# Replacements in a minibinder against a DUF721 domain-containing protein

The target is a DUF721 domain-containing protein from Acidobacteriota.

Target sequence: MMKRAAAGLEKIVSDALGRTPATEAPLLAWPLACGTLVAQRTRPLECAQGVLRVEVPNAGWRAELETLAPQYVAIINRYVRETVRRIEFVVGRAKPE

Starting binder: PEKSRRSIRRKRRAIFLFQDLLKSFRRFLREFEELIEELEKELPPSDPRRARVIADLREEKEEAAKFFLDFLSHLLKRILSRR

Folding the sequences together gives this model.
């Protein structure tokens, strides 16, 4: 009788991302995996051939997020149907001016 | 110009996705609340579990809604981003 609200909303997101091109859907799913704080400091750049590239602020951020990457991949793939194999973190040179 | 046209098409798709998700979100919340109200009518007023079951469902609804709104906020920021 009862259904979990989280499961219903996850299905809505997953269905919508299923209608999104495979080169874009993982970029949109990134904040679902990494959470708000990480999403605010990072920027997904592209996804090609199963590799999601994500820009990070510095080498320290890259090192920390690399240890979490398998968890991020697993979460992203719940929404994008096994599209992502791994994540590459790229230290950005963008100026915050 | 090909990169500019791709960027415009991406933003257009993101806007449609945002609108679709928002519509689905509103419908889901309305339907979930209706389910809770129906359960309240079915549970006997004297059932000692009644208040706990309903409170748990409303907490679940609130937590799921927060998760979804955070995602919509991120999507909107990407649509509006100049970067």
């Amino acid at each position: 009788m009862m259904k979990r609200a989280a499961a219903g909303l996850e299905k809505i997101v997953s269905d919508a991302l299923g209608r999104t091109p495979a080169t874009e859907a993982p970029l949109l799913a990134w904040p679902l995996a990494c959470g708000t704080l990480v999403a605010q400091r990072t920027r997904p750049l592209e996804c090609a051939q199963g590799v999601l590239r994500v820009e990070v602020p510095n080498a320290g951020w890259r090192a920390e997020l690399e240890t979490l990457a398998p968890q991020y991949v697993a979460i992203i793939n719940r929404y994008v149907r096994e599209t992502v194999r791994r994540i590459e973190f790229v230290v950005g040179r963008a100026k915050p001016e | 110009p090909e990169k500019s046209r791709r960027s415009i098409r991406r933003k257009r798709r993101a806007i449609f996705l945002f609108q679709d998700l928002l519509k689905s979100f509103r419908r889901f919340l309305r339907e979930f609340e209706e389910l809770i109200e129906e359960l309240e009518k079915e549970l006997p007023p004297s059932d000692p579990r009644r208040a706990r079951v309903i409170a748990d469902l409303r907490e679940e609804k609130e937590e799921a809604a927060k998760f979804f709104l955070d995602f919509l906020s991120h999507l909107l920021k990407r649509i509006l981003s100049r970067r």

Nothing here was measured: the structures and all effects on binding are a model's predictions.

## E to K at position 42

The binder's E42, in helix 1, makes no steady contact with the target. Reversing its charge is predicted to be harmless. K42 finds no partner either, so the starting design remains the parent, the best design so far.

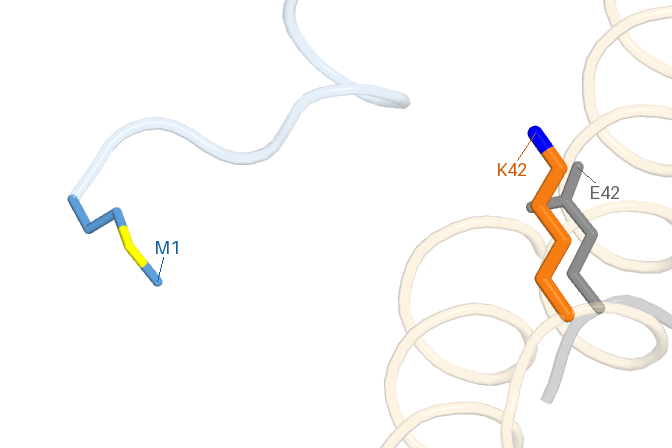
E to K at position 42 near target M1, with the old side chain gray, the new one orange and target residues blue. Only one of the repeated predictions is pictured each time, with dashes for its possible hydrogen bonds; the text goes by what most predictions agree on, which may be fewer bonds.

## R to Q at position 13, D to L at 20, R to Y at 78

In helix 1, R13 rests on target P21 and forms a salt bridge with E24, while D20 pairs with target R19. R78, in helix 2, grazes target L27, L28 and P44. Predicted affinity is lower for this mutant. Q13 keeps P21, L20 meets A16 and R19, and Y78 lies against L28. The lost salt bridges may outweigh this packing, though no single replacement can be blamed.

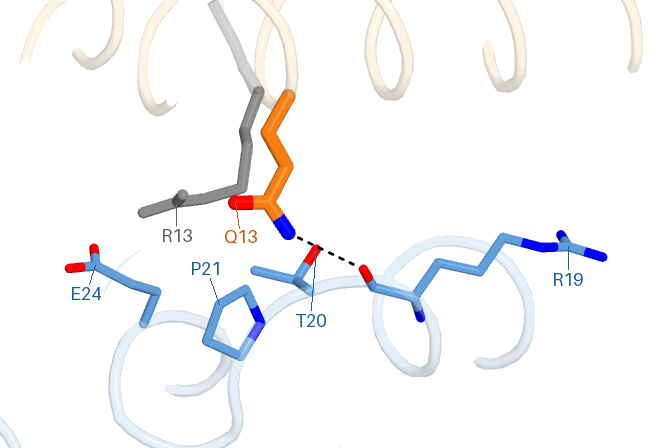
R to Q at position 13, with target R19, T20, P21 and E24.

## D to F at position 20

Here only D20, the partner of target R19, is replaced. The change is predicted to weaken binding. F20 reaches target A16 but cannot pair with arginine. As with leucine, a nonpolar contact seems a poor exchange for the salt bridge.

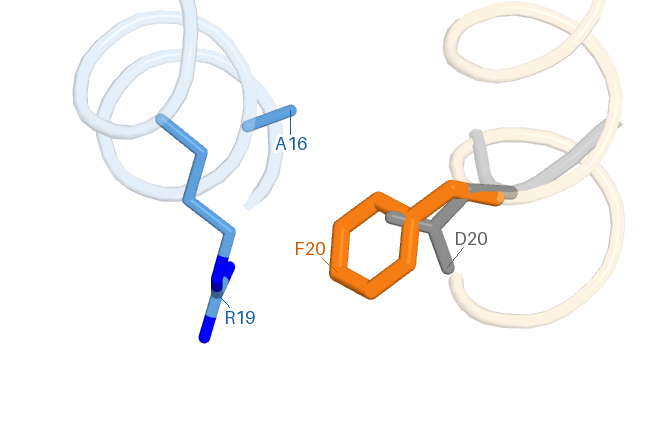
D to F at position 20, with target A16 and R19.

## L to Y at position 17, E to Y at 60, L to Y at 75

L17 in helix 1 touches target A16. In helix 2, E60 lies along target R4 and A5, hydrogen-bonding to the A5 backbone, and L75 meets target L28. By the model, this mutant is far less likely to bind. It cannot be placed reliably on the target, so crowding by the tyrosines is only a guess.

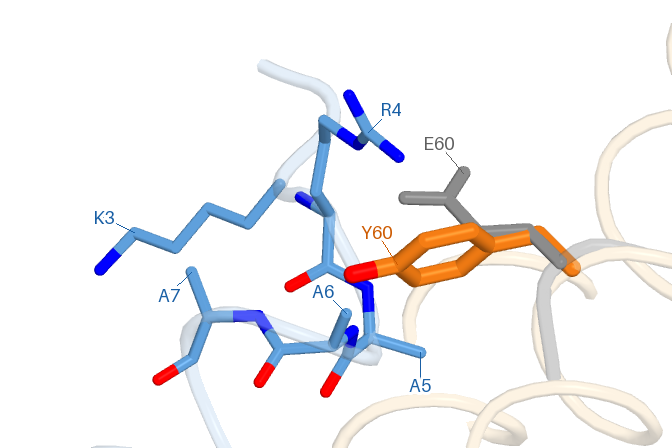
E to Y at position 60, laid onto the parent's pose, with target K3 to A7.

## S to K at position 24

S24, in helix 1, sits against target I12. With lysine here, predicted affinity is much higher, and this mutant becomes the parent. K24 still touches I12, while the binder's F25 gains target I12 and V13 and its F68 trades I12 for E10. Lysine's long aliphatic stem may help seat the helix, but its charge lies near target R19, and the contacts only partly explain the gain.

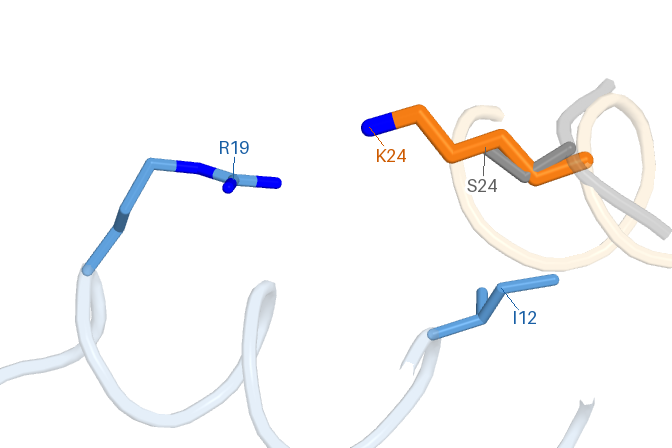
S to K at position 24, with target I12 and R19.

## L to N at position 21, L to F at 57, E to A at 60

L21 in helix 1 covers target I12, V13 and A16. In helix 2, L57 touches target M2, and E60 meets K3 and bonds to the A5 backbone. Together the replacements are predicted to be very harmful, and no dependable binding mode emerges. A polar asparagine on a hydrophobic patch and the loss of E60's hydrogen bond are both plausible causes.

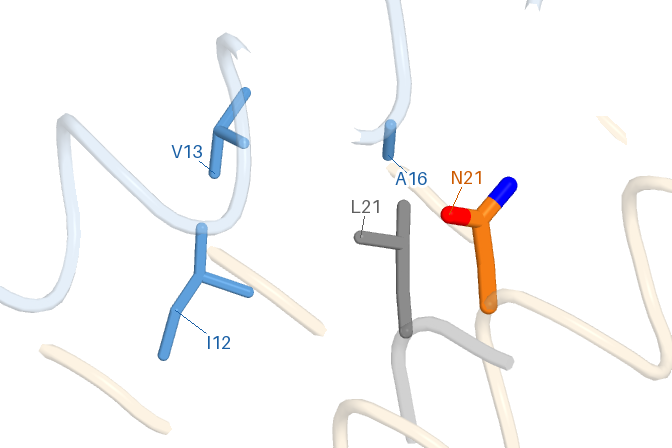
L to N at position 21, with target I12, V13 and A16.

## F to Y at position 28, L to Y at 57, F to W at 71

F28 in helix 1 lies across target A5, G8, L9 and I12. In helix 2, L57 touches target M2, and F71 meets V13 and L32. The combination is predicted to strengthen binding and becomes the new parent.

Each new ring keeps the old contacts and adds a hydrogen bond to the target backbone: Y28 to A5, Y57 to M2 and W71 to L28. W71 also reaches target P31. Adding a polar group without giving up packing probably helps, although the individual contributions cannot be separated.

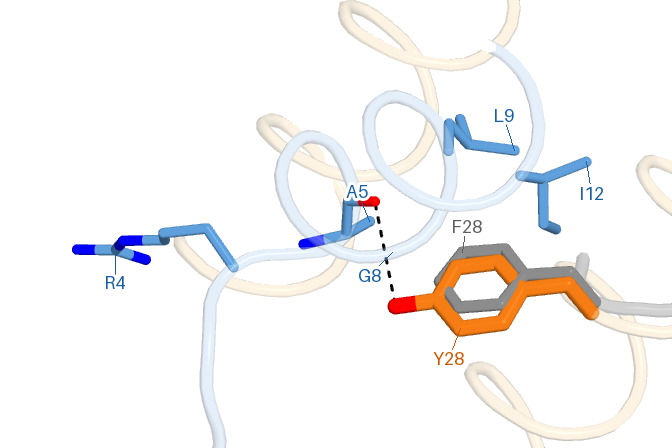
F to Y at position 28, with target R4, A5, G8, L9 and I12.

## R to A at position 10

R10, in helix 1, now only brushes target E24. Predicted affinity is about the same with alanine, and the parent stays. A10 is equally marginal, suggesting the arginine contributes little.

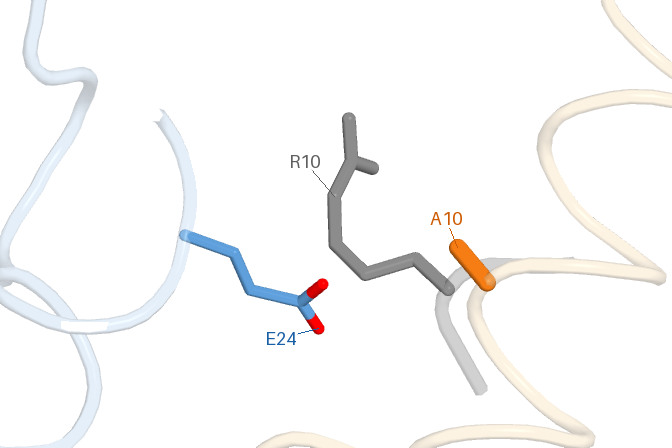
R to A at position 10, with target E24.

## E to P at position 2, R to A at 10, H to Y at 74

In helix 1, E2 has no steady partner and R10 skims target E24; H74 in helix 2 rests on target P31. This mutant is predicted to weaken binding sharply. Y74 adds contact with target L28 and a hydrogen bond to the L27 backbone, but the binder's F25 loses I12 and V13. Since alanine at 10 is tolerated alone, suspicion falls on the helix-disfavoring proline or the bulkier Y74.

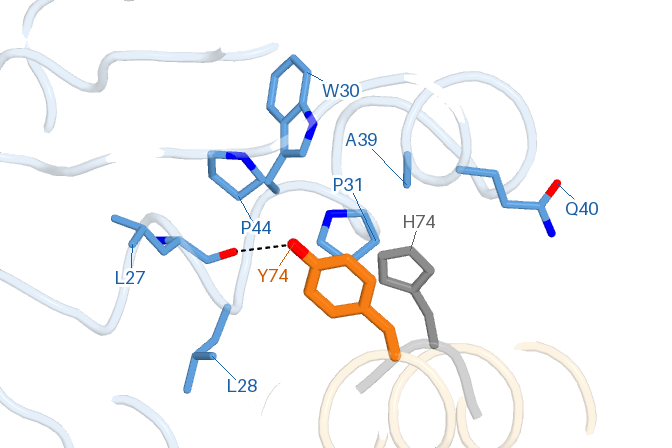
H to Y at position 74, with target L27, L28, W30, P31, A39, Q40 and P44.

## K to V at position 61

K61, in helix 2, leans on target A5. Valine is predicted to be harmful. It still touches A5, but the binder's Y28 loses its packing there and F25 loses target I12 and V13. A short, β-branched side chain may suit this helical site poorly.

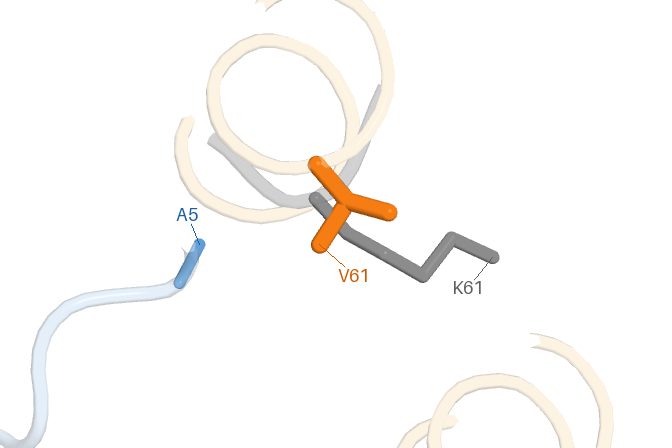
K to V at position 61, with target A5.

## F to Y at position 25, E to R at 63, R to Q at 83

F25 in helix 1 contacts target L9, I12 and V13, whereas E63 in helix 2 and the terminal R83 have no steady partners. Predicted affinity is much lower. None of the new residues holds a target contact. The likeliest cause, though not isolated, is a hydroxyl forced into the nonpolar site at 25.

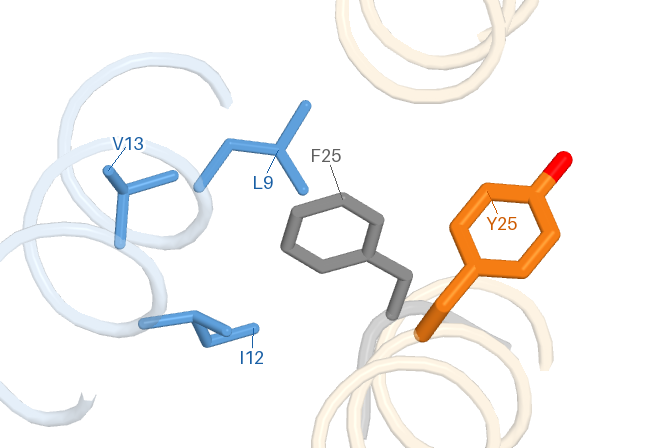
F to Y at position 25, with target L9, I12 and V13.

## L to I at position 21, W to I at 71, R to Y at 83

L21 touches target I12 and A16; W71 spans target V13, P31 and L32 and bonds to the L28 backbone; R83 is unengaged. The model makes this mutant far less likely to bind and gives it no trustworthy placement. Isoleucine can supply neither tryptophan's broad face nor its hydrogen bond, though the other replacements may contribute.

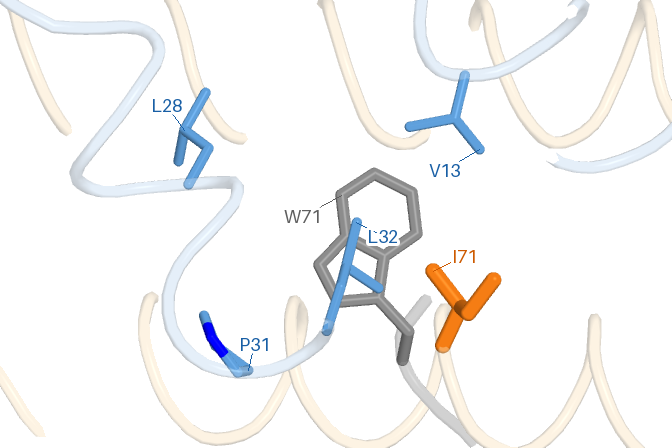
W to I at position 71, with target V13, L28, P31 and L32.

## L to V at position 35

L35, in helix 1, contacts target M2. Shortening it is predicted to weaken binding. V35 apparently cannot reach the methionine, and the binder's F25 again loses target I12 and V13.

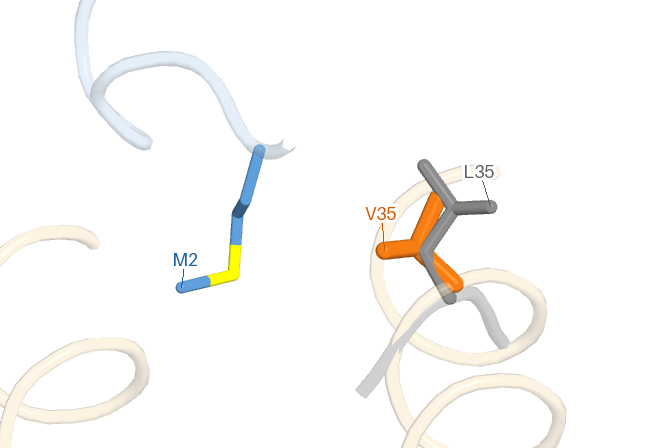
L to V at position 35, with target M2.

## Y to W at position 28, E to F at 60, R to L at 78

Y28 covers target A5, G8, L9 and I12 and bonds to the A5 backbone. E60 bonds to the backbone of target A5 and A6, and R78 grazes target P44. The set is predicted to be very harmful. W28 keeps its hydrogen bond but loses G8, F60 trades hydrogen bonds for packing against M2 and A6, and L78 meets L28 and P44. The binder's F25 loses its hydrophobic patch, perhaps because the larger rings shift the fit.

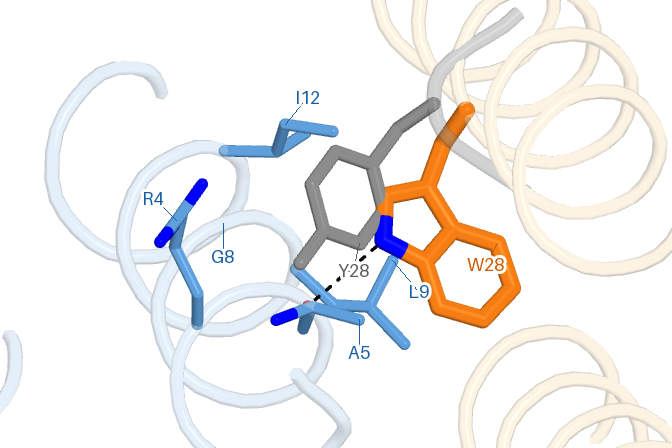
Y to W at position 28, with target R4, A5, G8, L9 and I12.

## R to Q at position 78

This time R78, on the fringe beside target P44, changes alone. The replacement is predicted to be harmless, and the parent is kept. Q78 makes the same glancing contact, so the charge seems dispensable.

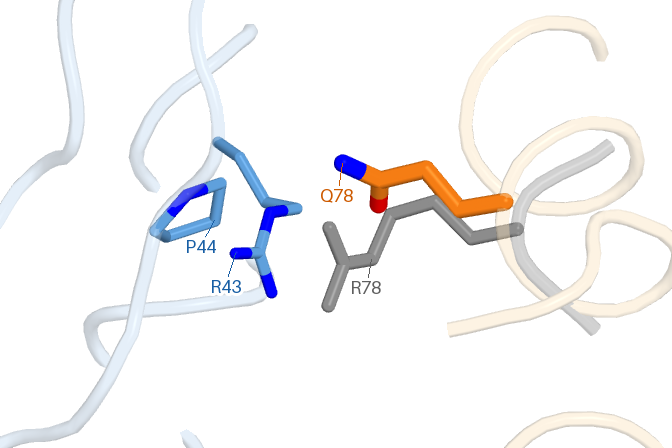
R to Q at position 78, with target R43 and P44.

## R to M at position 13

R13 forms a salt bridge with target E24. Methionine leaves predicted affinity essentially unchanged, and the parent stands. M13 has no steady contact, so this peripheral bridge appears to matter less than the one made by D20.

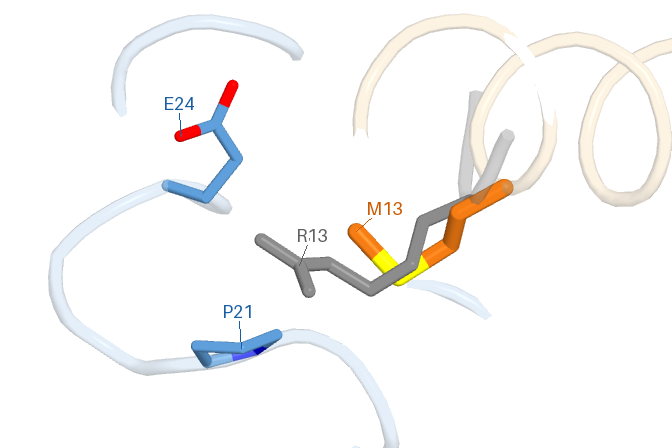
R to M at position 13, with target P21 and E24.

## L to S at position 29

L29, in helix 1, makes only slight contact with target L9. With serine, predicted affinity is far lower. S29 has no steady partner, and the binder's F25 loses target I12 and V13 while its F32 loses M2. The leucine may support the binder's own core, holding these neighbors in place.

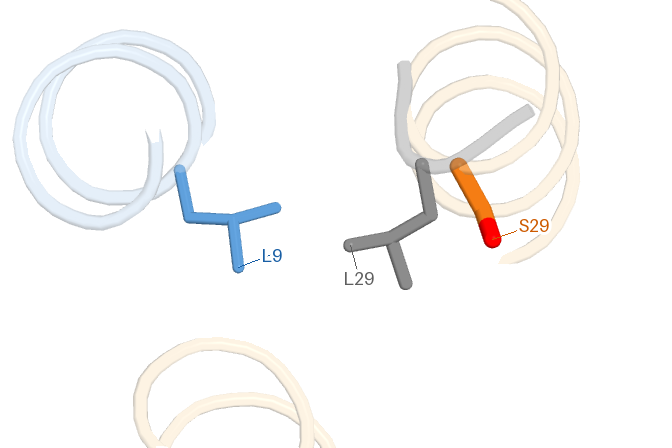
L to S at position 29, with target L9.

## A to S at position 65

A65, in helix 2, just reaches target L9. Serine is predicted to be harmless, so the parent is retained. S65 makes the same light contact, probably because it is similarly small. Other contacts shift, including loss of Y28's hydrogen bond, with little net effect.

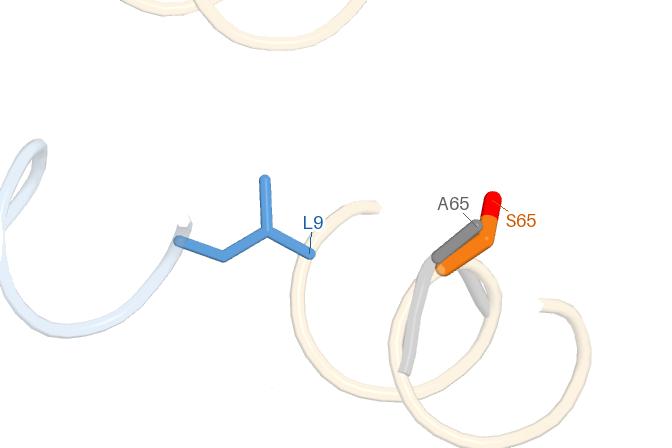
A to S at position 65, with target L9.

## The final design

The best design carries S to K at position 24, F to Y at 28, L to Y at 57 and F to W at 71. Its predicted affinity is much higher than the starting binder's, and its interface is modelled with confidence.

Final binder: PEKSRRSIRRKRRAIFLFQDLLKKFRRYLREFEELIEELEKELPPSDPRRARVIADYREEKEEAAKFFLDWLSHLLKRILSRR

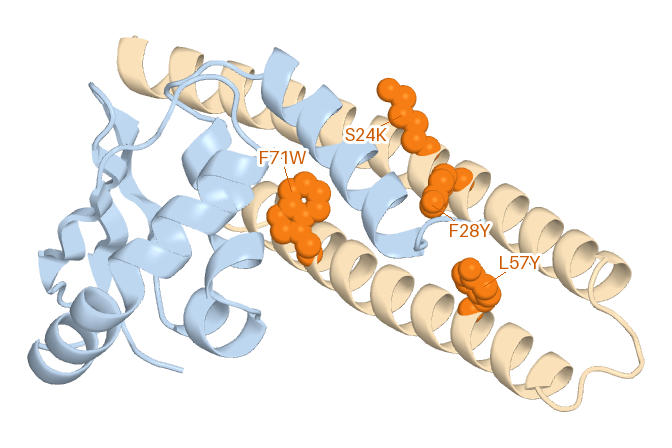
The final complex, with the target pale blue, the binder pale orange and side chains that differ from the start as orange spheres.

## What this target wants

The predictions favor a hydrophobic face of binder L21, F25, Y28 and F68 against target L9, I12, V13 and A16, with K24 alongside. F25's contact with I12 and V13 disappears in many weaker mutants. Binder F32, L35, L39 and Y57 gather around target M2, while F67, W71, H74 and L75 cover target L28, P31 and L32.

Among polar groups, the model favors the binder's D20 opposite target R19 and, on evidence from combined replacements, backbone hydrogen bonds from Y28, Y57, E60 and W71. Binder positions 10, 13, 42, 65 and 78 tolerate the single replacements tried. The predictions argue against a nonpolar residue at 20, serine at 29, valine at 35 or 61 and, less certainly, a hydroxyl at 25 or a smaller side chain at 71.